Substitutions in a nanobody modelled against a KTSC domain-containing protein

A phenylalanine ring on a β-strand stood out at the site examined here, on a KTSC domain-containing protein from Candidatus Berkelbacteria. All structures and binding outcomes were computed, and none was tested experimentally. Residues are numbered sequentially along each chain, not by an antibody scheme.

Target sequence: MEETKQEVGERIRVLASFAPHKILIHFFNWRNRNYRVDTANLFHIEKSNNRSFYHFAVSAAGNDYQIVFNPTTLEWYLRDIVNR

Starting nanobody: QVQLQESGGGLVAAGGSLRLSCAASGNIFGIMTMGWYRQAPGKERELVASITRNGFTNYADSVKGRFTISRDNAKNTVYLAMASLKPEDTAVYYCAAQKGERVDGQWVASLGYDYWGQGTQVTVSS

Predicted starting complex, target first:
């Protein structure tokens, strides 16, 4: 079965908790739907113009999402969806 | 507790290709991101490519378009297909794996690699 990738780039709301050396991502809300996160993996810190963006690979309801966190502004974005 | 074994290194002419493999064994439950780093003499170890358990990839700018990382989660094996090799790619290539932790019913990992292989030499002749 071929996977499809969907680029999004939309701002989202995220419920997260912070522990030593870890960020637990519990839910994200996208287009008024809540998605319970099953797996969260901070896999890349992108550095651009003296800013850092944290890229997380998350799974929810059988699909995979890349979400991005800006620790300076506390904004979260849904970047990509990989449908299975 | 986790062992990583690289293979596929060697000597190759400029413009040639190689395919590296890295198999994980031992207590492999919860392995998250896997990747390849390289270190040339006198230089610091640098990221080449990484791939998450979910298939998201990241590449160093110097290898983008020439190298492809892939992963077989059933075999806990990661591959690096290297094409259009240049003398600048000469280095010891290390496989690395990131350990996940189960917290409140969720697998979570922070950036950083917990397990490293012994390395495999790649030499690209001019």
């Amino acid at each position: 079965m071929e996977e499809t990738k969907q680029e999004v780039g939309e701002r989202i709301r995220v419920l997260a908790s912070f522990a030593p050396h870890k960020i637990l991502i519990h839910f994200f809300n996208w287009r008024n739907r809540n998605y319970r996160v099953d797996t969260a993996n901070l896999f890349h810190i992108e550095k651009s113009n003296n800013r850092s963006f944290y890229h997380f690979a998350v799974s929810a309801a059988g699909n995979d999402y890349q979400i991005v966190f800006n620790p300076t502004t506390l904004e979260w974005y849904l970047r990509d969806i990989v449908n299975r | 507790q986790v062992q990583l074994q690289e293979s596929g290194g060697g000597l190759v002419a400029a413009g040639g290709s190689l395919r590296l493999s890295c198999a994980a064994s031992g207590n492999i439950f919860g392995i998250m991101t896997m990747g390849w780093y390289r270190q040339a003499p006198g230089k610091e170890r640098e990221l080449v490519a990484s791939i998450t358990r979910n298939g998201f990839t990241n590449y160093a700018d110097s290898v983008k378009g020439r190298f492809t990382i892939s992963r077989d989660n059933a075999k806990n094996t990661v591959y690096l297909a290297m094409a259009s090799l240049k003398p600048e790619d000469t280095a010891v290539y290390y496989c690395a794996a990131q350990k996940g932790e189960r917290v409140d019913g969720q697998w979570v990992a922070s950036l950083g690699y917990d397990y490293w292989g012994q390395g495999t030499q790649v030499t690209v002749s001019s």

That phenylalanine, target F43, initially touched binder T52 and F56 in CDR2 and L111 in CDR3. Binder W107 and A109 formed backbone hydrogen bonds with the nearby target stretch from D38 to A40. Each candidate was compared with the parent sequence, the best design at that point. All substitutions were in the binder.

For this binder, F56L/S110T was predicted to hinder binding. Binder F56 had covered target F43, A57, D64, Y65, Q66 and V82, while S110 had hydrogen-bonded to the target H21 backbone. The candidate could not be placed reliably. Leucine may have been too small to replace the ring, although the added methyl at 110 could also have interfered.

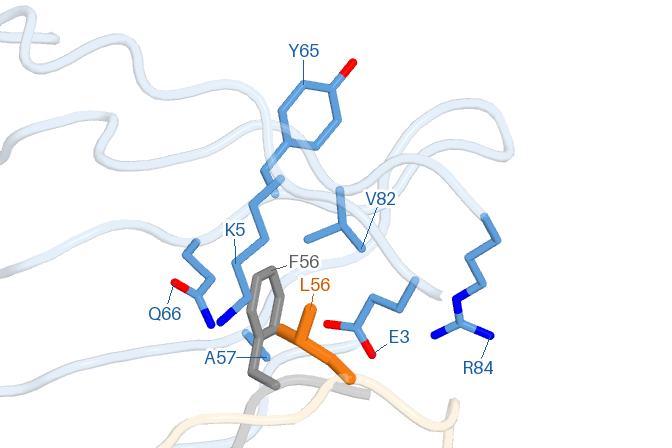
F56L near target A57, Y65, Q66 and V82, with the old side chain gray, the new one orange and target residues blue. Here and below, any dashes link polar atoms that lie close in one sampled model; the text goes by what most predictions agree on, which may be fewer bonds.

F56L/Q106W seemed, in the model, to diminish affinity. Binder Q106, in CDR3, had hydrogen-bonded to the backbone of target I25 and V37, a role that tryptophan would struggle to copy. No dependable pose emerged. Both candidates lacking the ring at 56 had lost, but neither isolated its contribution.

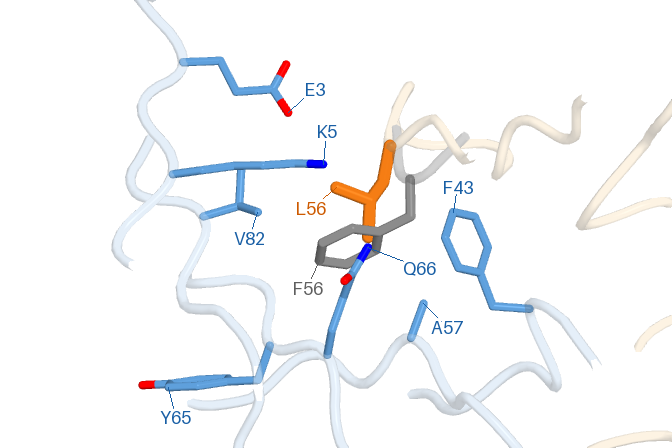
F56L near target F43, A57, Y65 and Q66.

N54K/V103Y was expected to weaken binding. Binder N54, in CDR2, had hydrogen-bonded to target D64, and V103, in CDR3, had rested against target L24. Lysine might have complemented the aspartate, but both replacements needed more room, and the binder's position became uncertain.

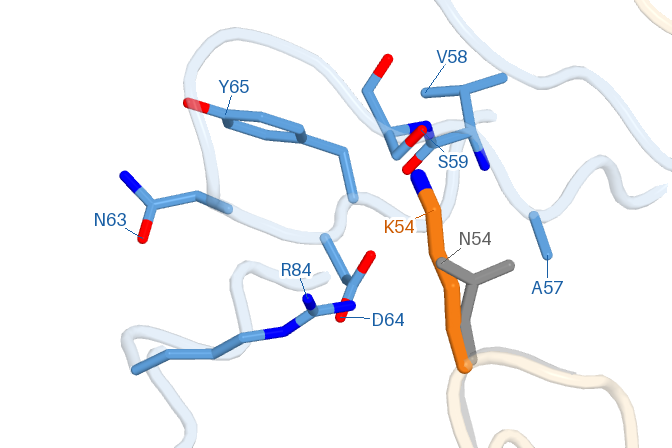
N54K overlaid on the parent's pose, near target A57 and D64.

Swapped into the parent sequence, V108Y/A109I boosted predicted binding and shifted the pose. Where valine had touched target K22 and L24, Y108 also reached S17, F18, A19 and I23. Binder A109 had paired its backbone with target A40; I109 paired with I23 instead and packed against target I23, A40, N41 and F56. Binder T33 and S50 gained hydrogen bonds to the backbone of target L42 and F43, respectively, while M32 left N41. The larger side chains probably buried more nonpolar surface, and both were carried forward.

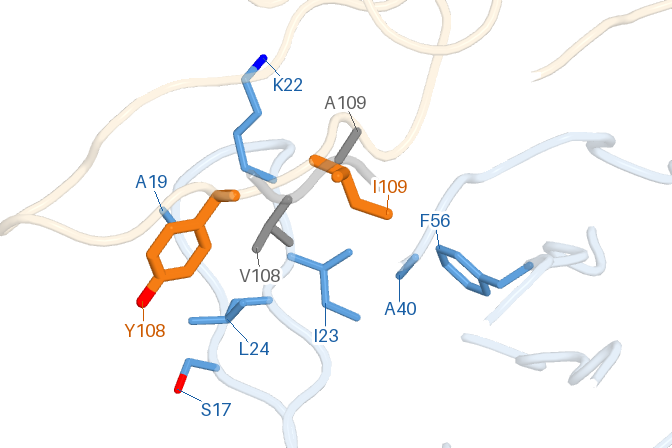
V108Y/A109I near target K22, I23, L24 and F56, with the earlier binder overlaid on the new pose.

With N54D introduced, the computed verdict for binding was improvement. In the shifted pose, binder N54 had only grazed target N41, whereas D54 hydrogen-bonded to it. A carboxylate is a strong acceptor for an amide's hydrogens, which plausibly explained the gain from this lone substitution. D54 joined the parent sequence.

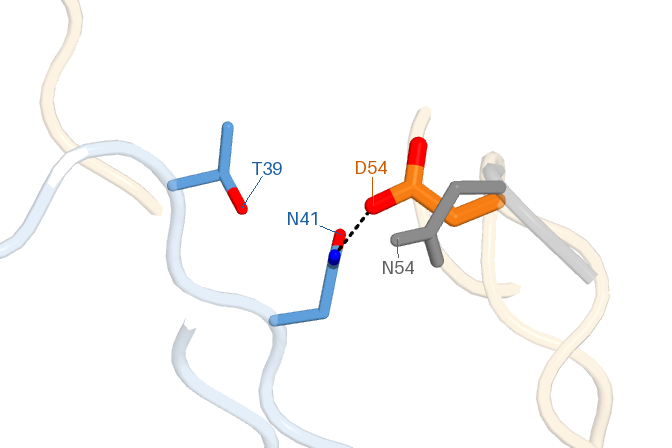
N54D beside target T39 and N41.

For this binder, D54N/Q98M/L111I hindered predicted binding. Asparagine gave up the bond to target N41. In CDR3, M98 still touched target L42 but lacked the amide with which glutamine had bonded to its backbone. I111 kept the backbone pairing with target H21 and packing on I23 and Y54, yet lost leucine's reach to target F18, K22 and F56. Any of these losses could have contributed.

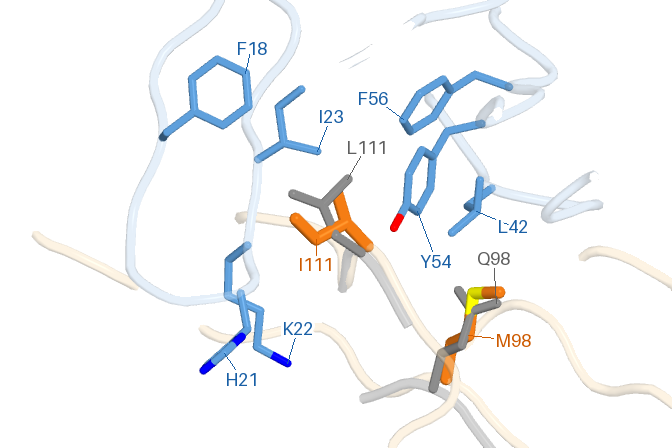
L111I and Q98M among target F18, H21, I23, L42 and Y54.

N58S/I109R seemed to diminish modelled affinity sharply, leaving no credible pose. Binder N58, in CDR2, had leaned on target F43, and serine offered less surface. Arginine brought a charge where I109 had met target I23 and F56, probably a poor match for those nonpolar side chains.

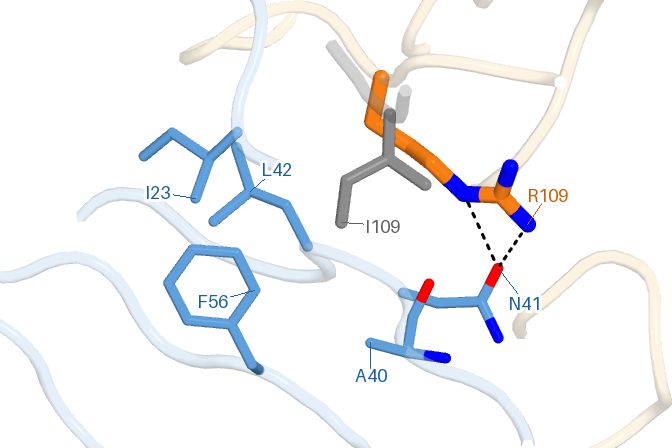
I109R near target I23, A40 and F56.

F56A/L111Y was expected to weaken binding greatly. Alanine removed the binder ring that lay against target F43 and Q66. Tyrosine put a larger, polar-tipped ring where L111 had nestled among target F18, I23, Y54 and F56. The complex could not be modelled with confidence, perhaps reflecting a gap at one position and crowding at the other.

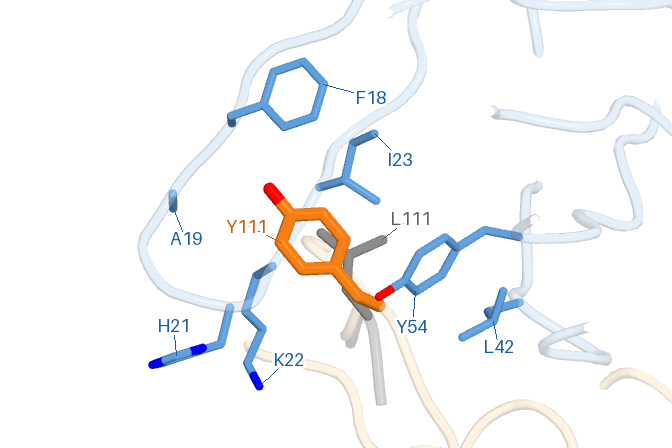
L111Y near target F18, H21, I23 and Y54.

Applied to the parent sequence, Y108V/I109A/S110G severely impaired computed binding and yielded no reliable pose. It undid the earlier enlargement at 108 and 109 and removed the serine that touched target K22. Reduced packing around target I23, together with glycine's flexibility, may have loosened this segment of CDR3.

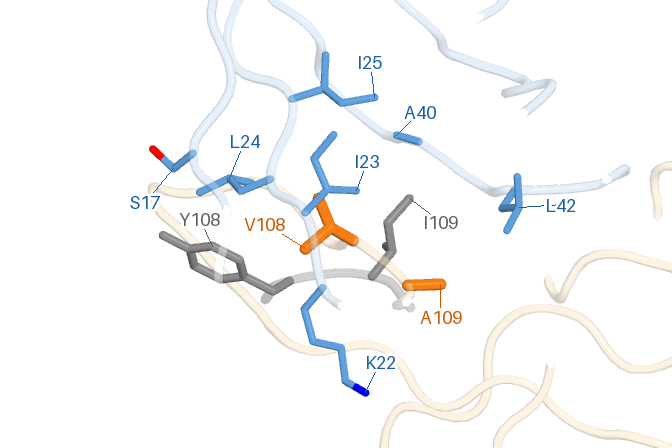
Y108V/I109A overlaid on the parent's pose, near target K22, I23 and L24.

When S50L/N58L was introduced, the predicted verdict was marked impairment. Binder S50, in CDR2, had hydrogen-bonded to the target F43 backbone, while N58 touched the same residue. Leucine could not supply that bond and may have crowded the strand. The placement of this candidate remained unresolved.

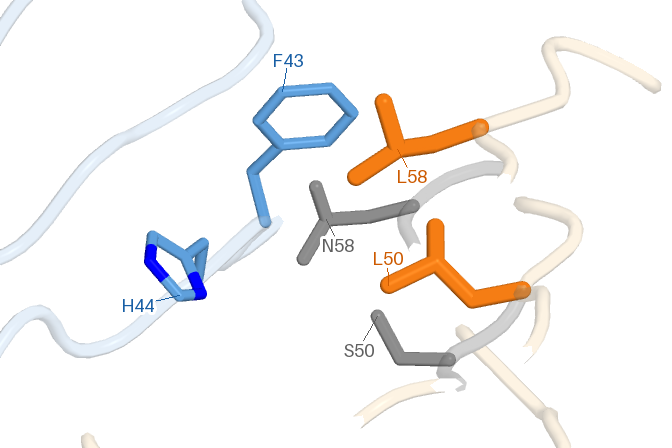
N58L and S50L beside target F43 and H44.

For this binder, N58H/Y108L was predicted to help binding. H58 retained contact with target F43 and added packing and a hydrogen bond with H44, as suits a ring that is also polar. L108 held target K22, I23 and L24 but no longer reached S17, F18 or A19. Binder T33 and R53 gained hydrogen bonds to target N41, while D54 lost its own, and binder E101 and D114 disengaged from target K22. Histidine was the likelier source of the gain, though this was not isolated. Both substitutions were kept.

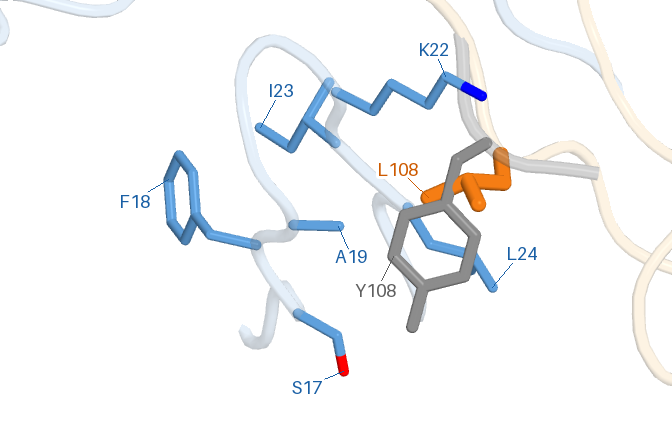
Y108L beside target S17 to A19 and K22 to L24.

D104N/L108Y/G112E seemed to leave predicted affinity about intact. Tyrosine recovered target S17, F18 and A19. Elsewhere in CDR3, E112 touched target H21 where glycine had skimmed L42, and N104 lost aspartate's faint contact with R36. Binder E101 and D114 returned to target K22, but the new T33 and R53 bonds to N41 disappeared. Gains and losses apparently cancelled, and the parent sequence stood.

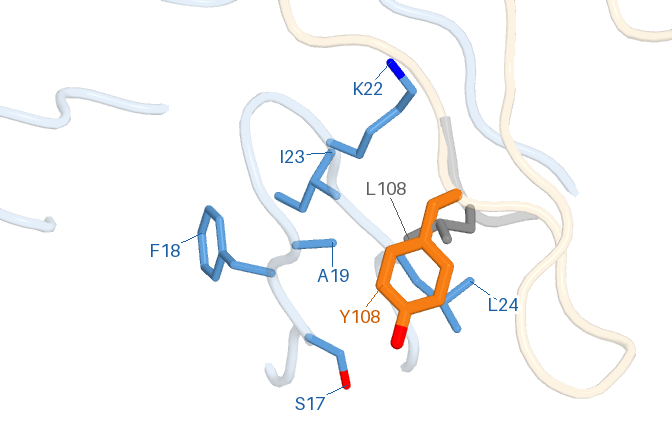
L108Y beside target S17 to A19 and K22 to L24.

S50M/D54S/D104F was expected to weaken binding substantially. M50 merely brushed target F43, without serine's hydrogen bond. S54 lost aspartate's already marginal contacts, and F104 remained at the fringe, near target R36. Binder T33 also lost its backbone bond to target N41, and Q98 its packing on L42. As with leucine, a large residue lacking a hydroxyl at 50 was a plausible cause.

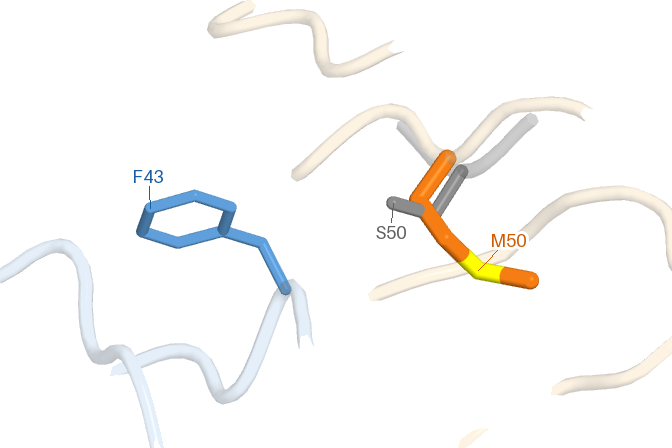
S50M beside target F43.

Swapped into the parent sequence, L108Y/G112E/Y113W boosted modelled binding. Y108 added target S17 and A19, and E112 again met H21. W113, in CDR3, lightly touched target F43 and I45, whereas tyrosine had made no lasting contact. Binder D54 regained its bond to target N41 as those from T33 and R53 lapsed, and binder F56 and S110 picked up target A57 and K22, respectively. This candidate differed from the neutral one only in having W113 and retaining D104, whose sparse contacts did not explain the advantage. All three substitutions were carried forward.

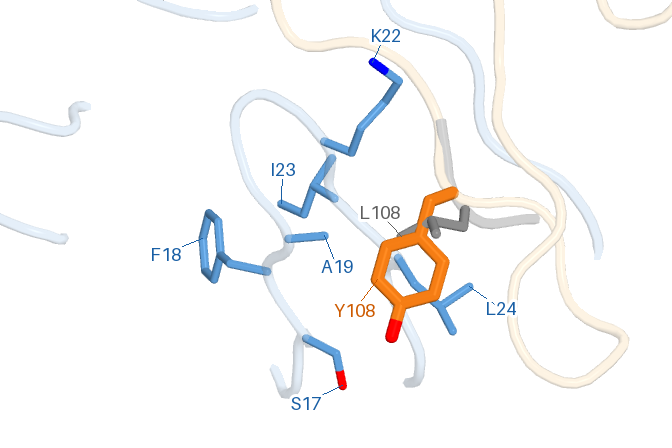
L108Y near target S17, A19, I23 and L24.

With T52S/I109V introduced, the computed verdict was severe impairment. S52, in CDR2, touched target N41 just as threonine had. V109 preserved backbone pairing and packing with target I23 but lost target A40, N41 and F56. Each residue was one carbon smaller, and the contacts pointed to 109 as the costlier change.

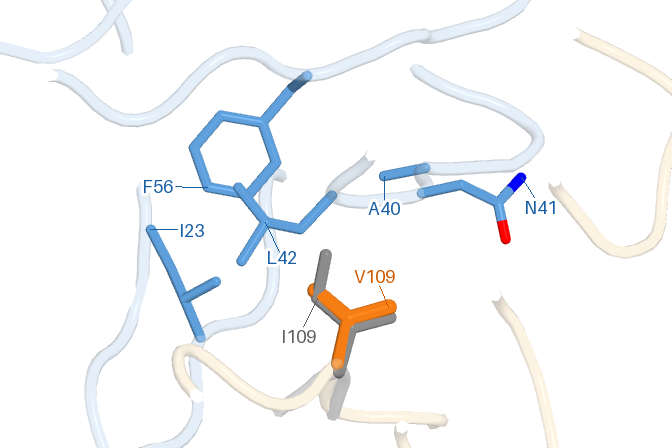
I109V near target I23, A40, N41 and F56.

For this binder, Y108L/D114Q was predicted to hinder binding. Leucine gave up target S17 and A19, while Q114, in CDR3, stayed only marginally in touch with K22 and lacked aspartate's complementary charge. Binder Q98 lost its bond to the target L42 backbone, and S110 its contact with K22. Because L108 had earlier appeared in an improved candidate, its effect may have depended on the accompanying substitutions.

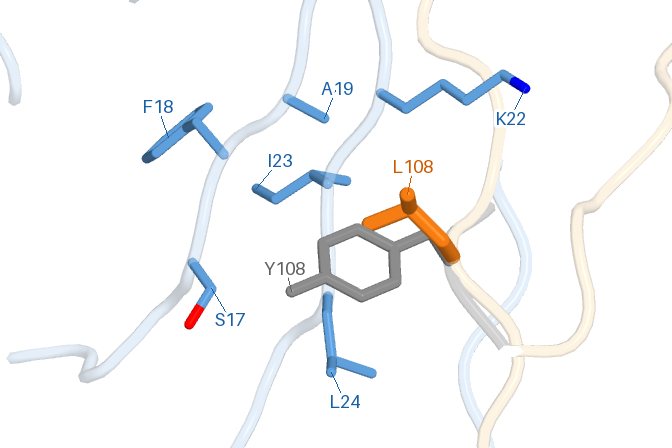
Y108L near target S17, A19, K22 and L24.

The best design overall carried N54D/N58H/V108Y/A109I/G112E/Y113W. Its predicted binding was far better than that of the starting nanobody, and its interface was modelled with confidence.

Final nanobody: QVQLQESGGGLVAAGGSLRLSCAASGNIFGIMTMGWYRQAPGKERELVASITRDGFTHYADSVKGRFTISRDNAKNTVYLAMASLKPEDTAVYYCAAQKGERVDGQWYISLEWDYWGQGTQVTVSS

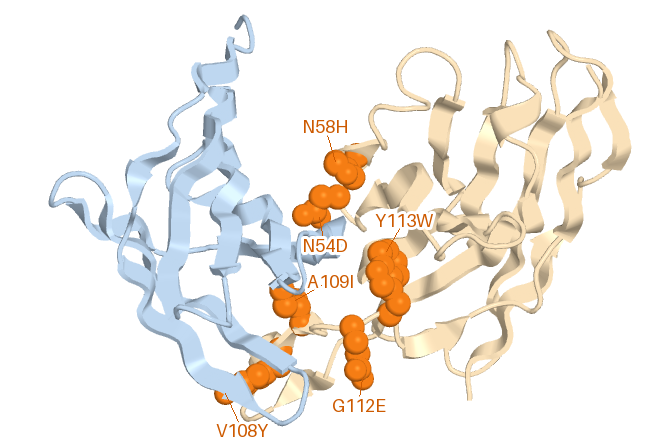
The final complex, with the target pale blue, the binder pale orange and side chains that differ from the start as orange spheres.

The predictions favored a CDR3 whose backbone paired with target H21 and I23, with isoleucine at binder 109 and leucine at 111 packing against the nonpolar surface around target I23 and F56. Tyrosine at binder 108 gave broad coverage beside target K22 and L24, although leucine was workable. Along target N41 to H44, they favored binder D54 for N41, T33 and Q98 for the L42 backbone, a small hydroxyl at 50 for the F43 backbone, and rings at 56 and 58 against F43, with H58 also reaching H44. Binder E112 and W113 accompanied a gain without a clear individual role.

The changes to avoid, inferred mostly from combined substitutions, were a smaller or charged residue at binder 109, isoleucine or tyrosine at 111, a large nonpolar residue at 50, and removal of the ring at 56.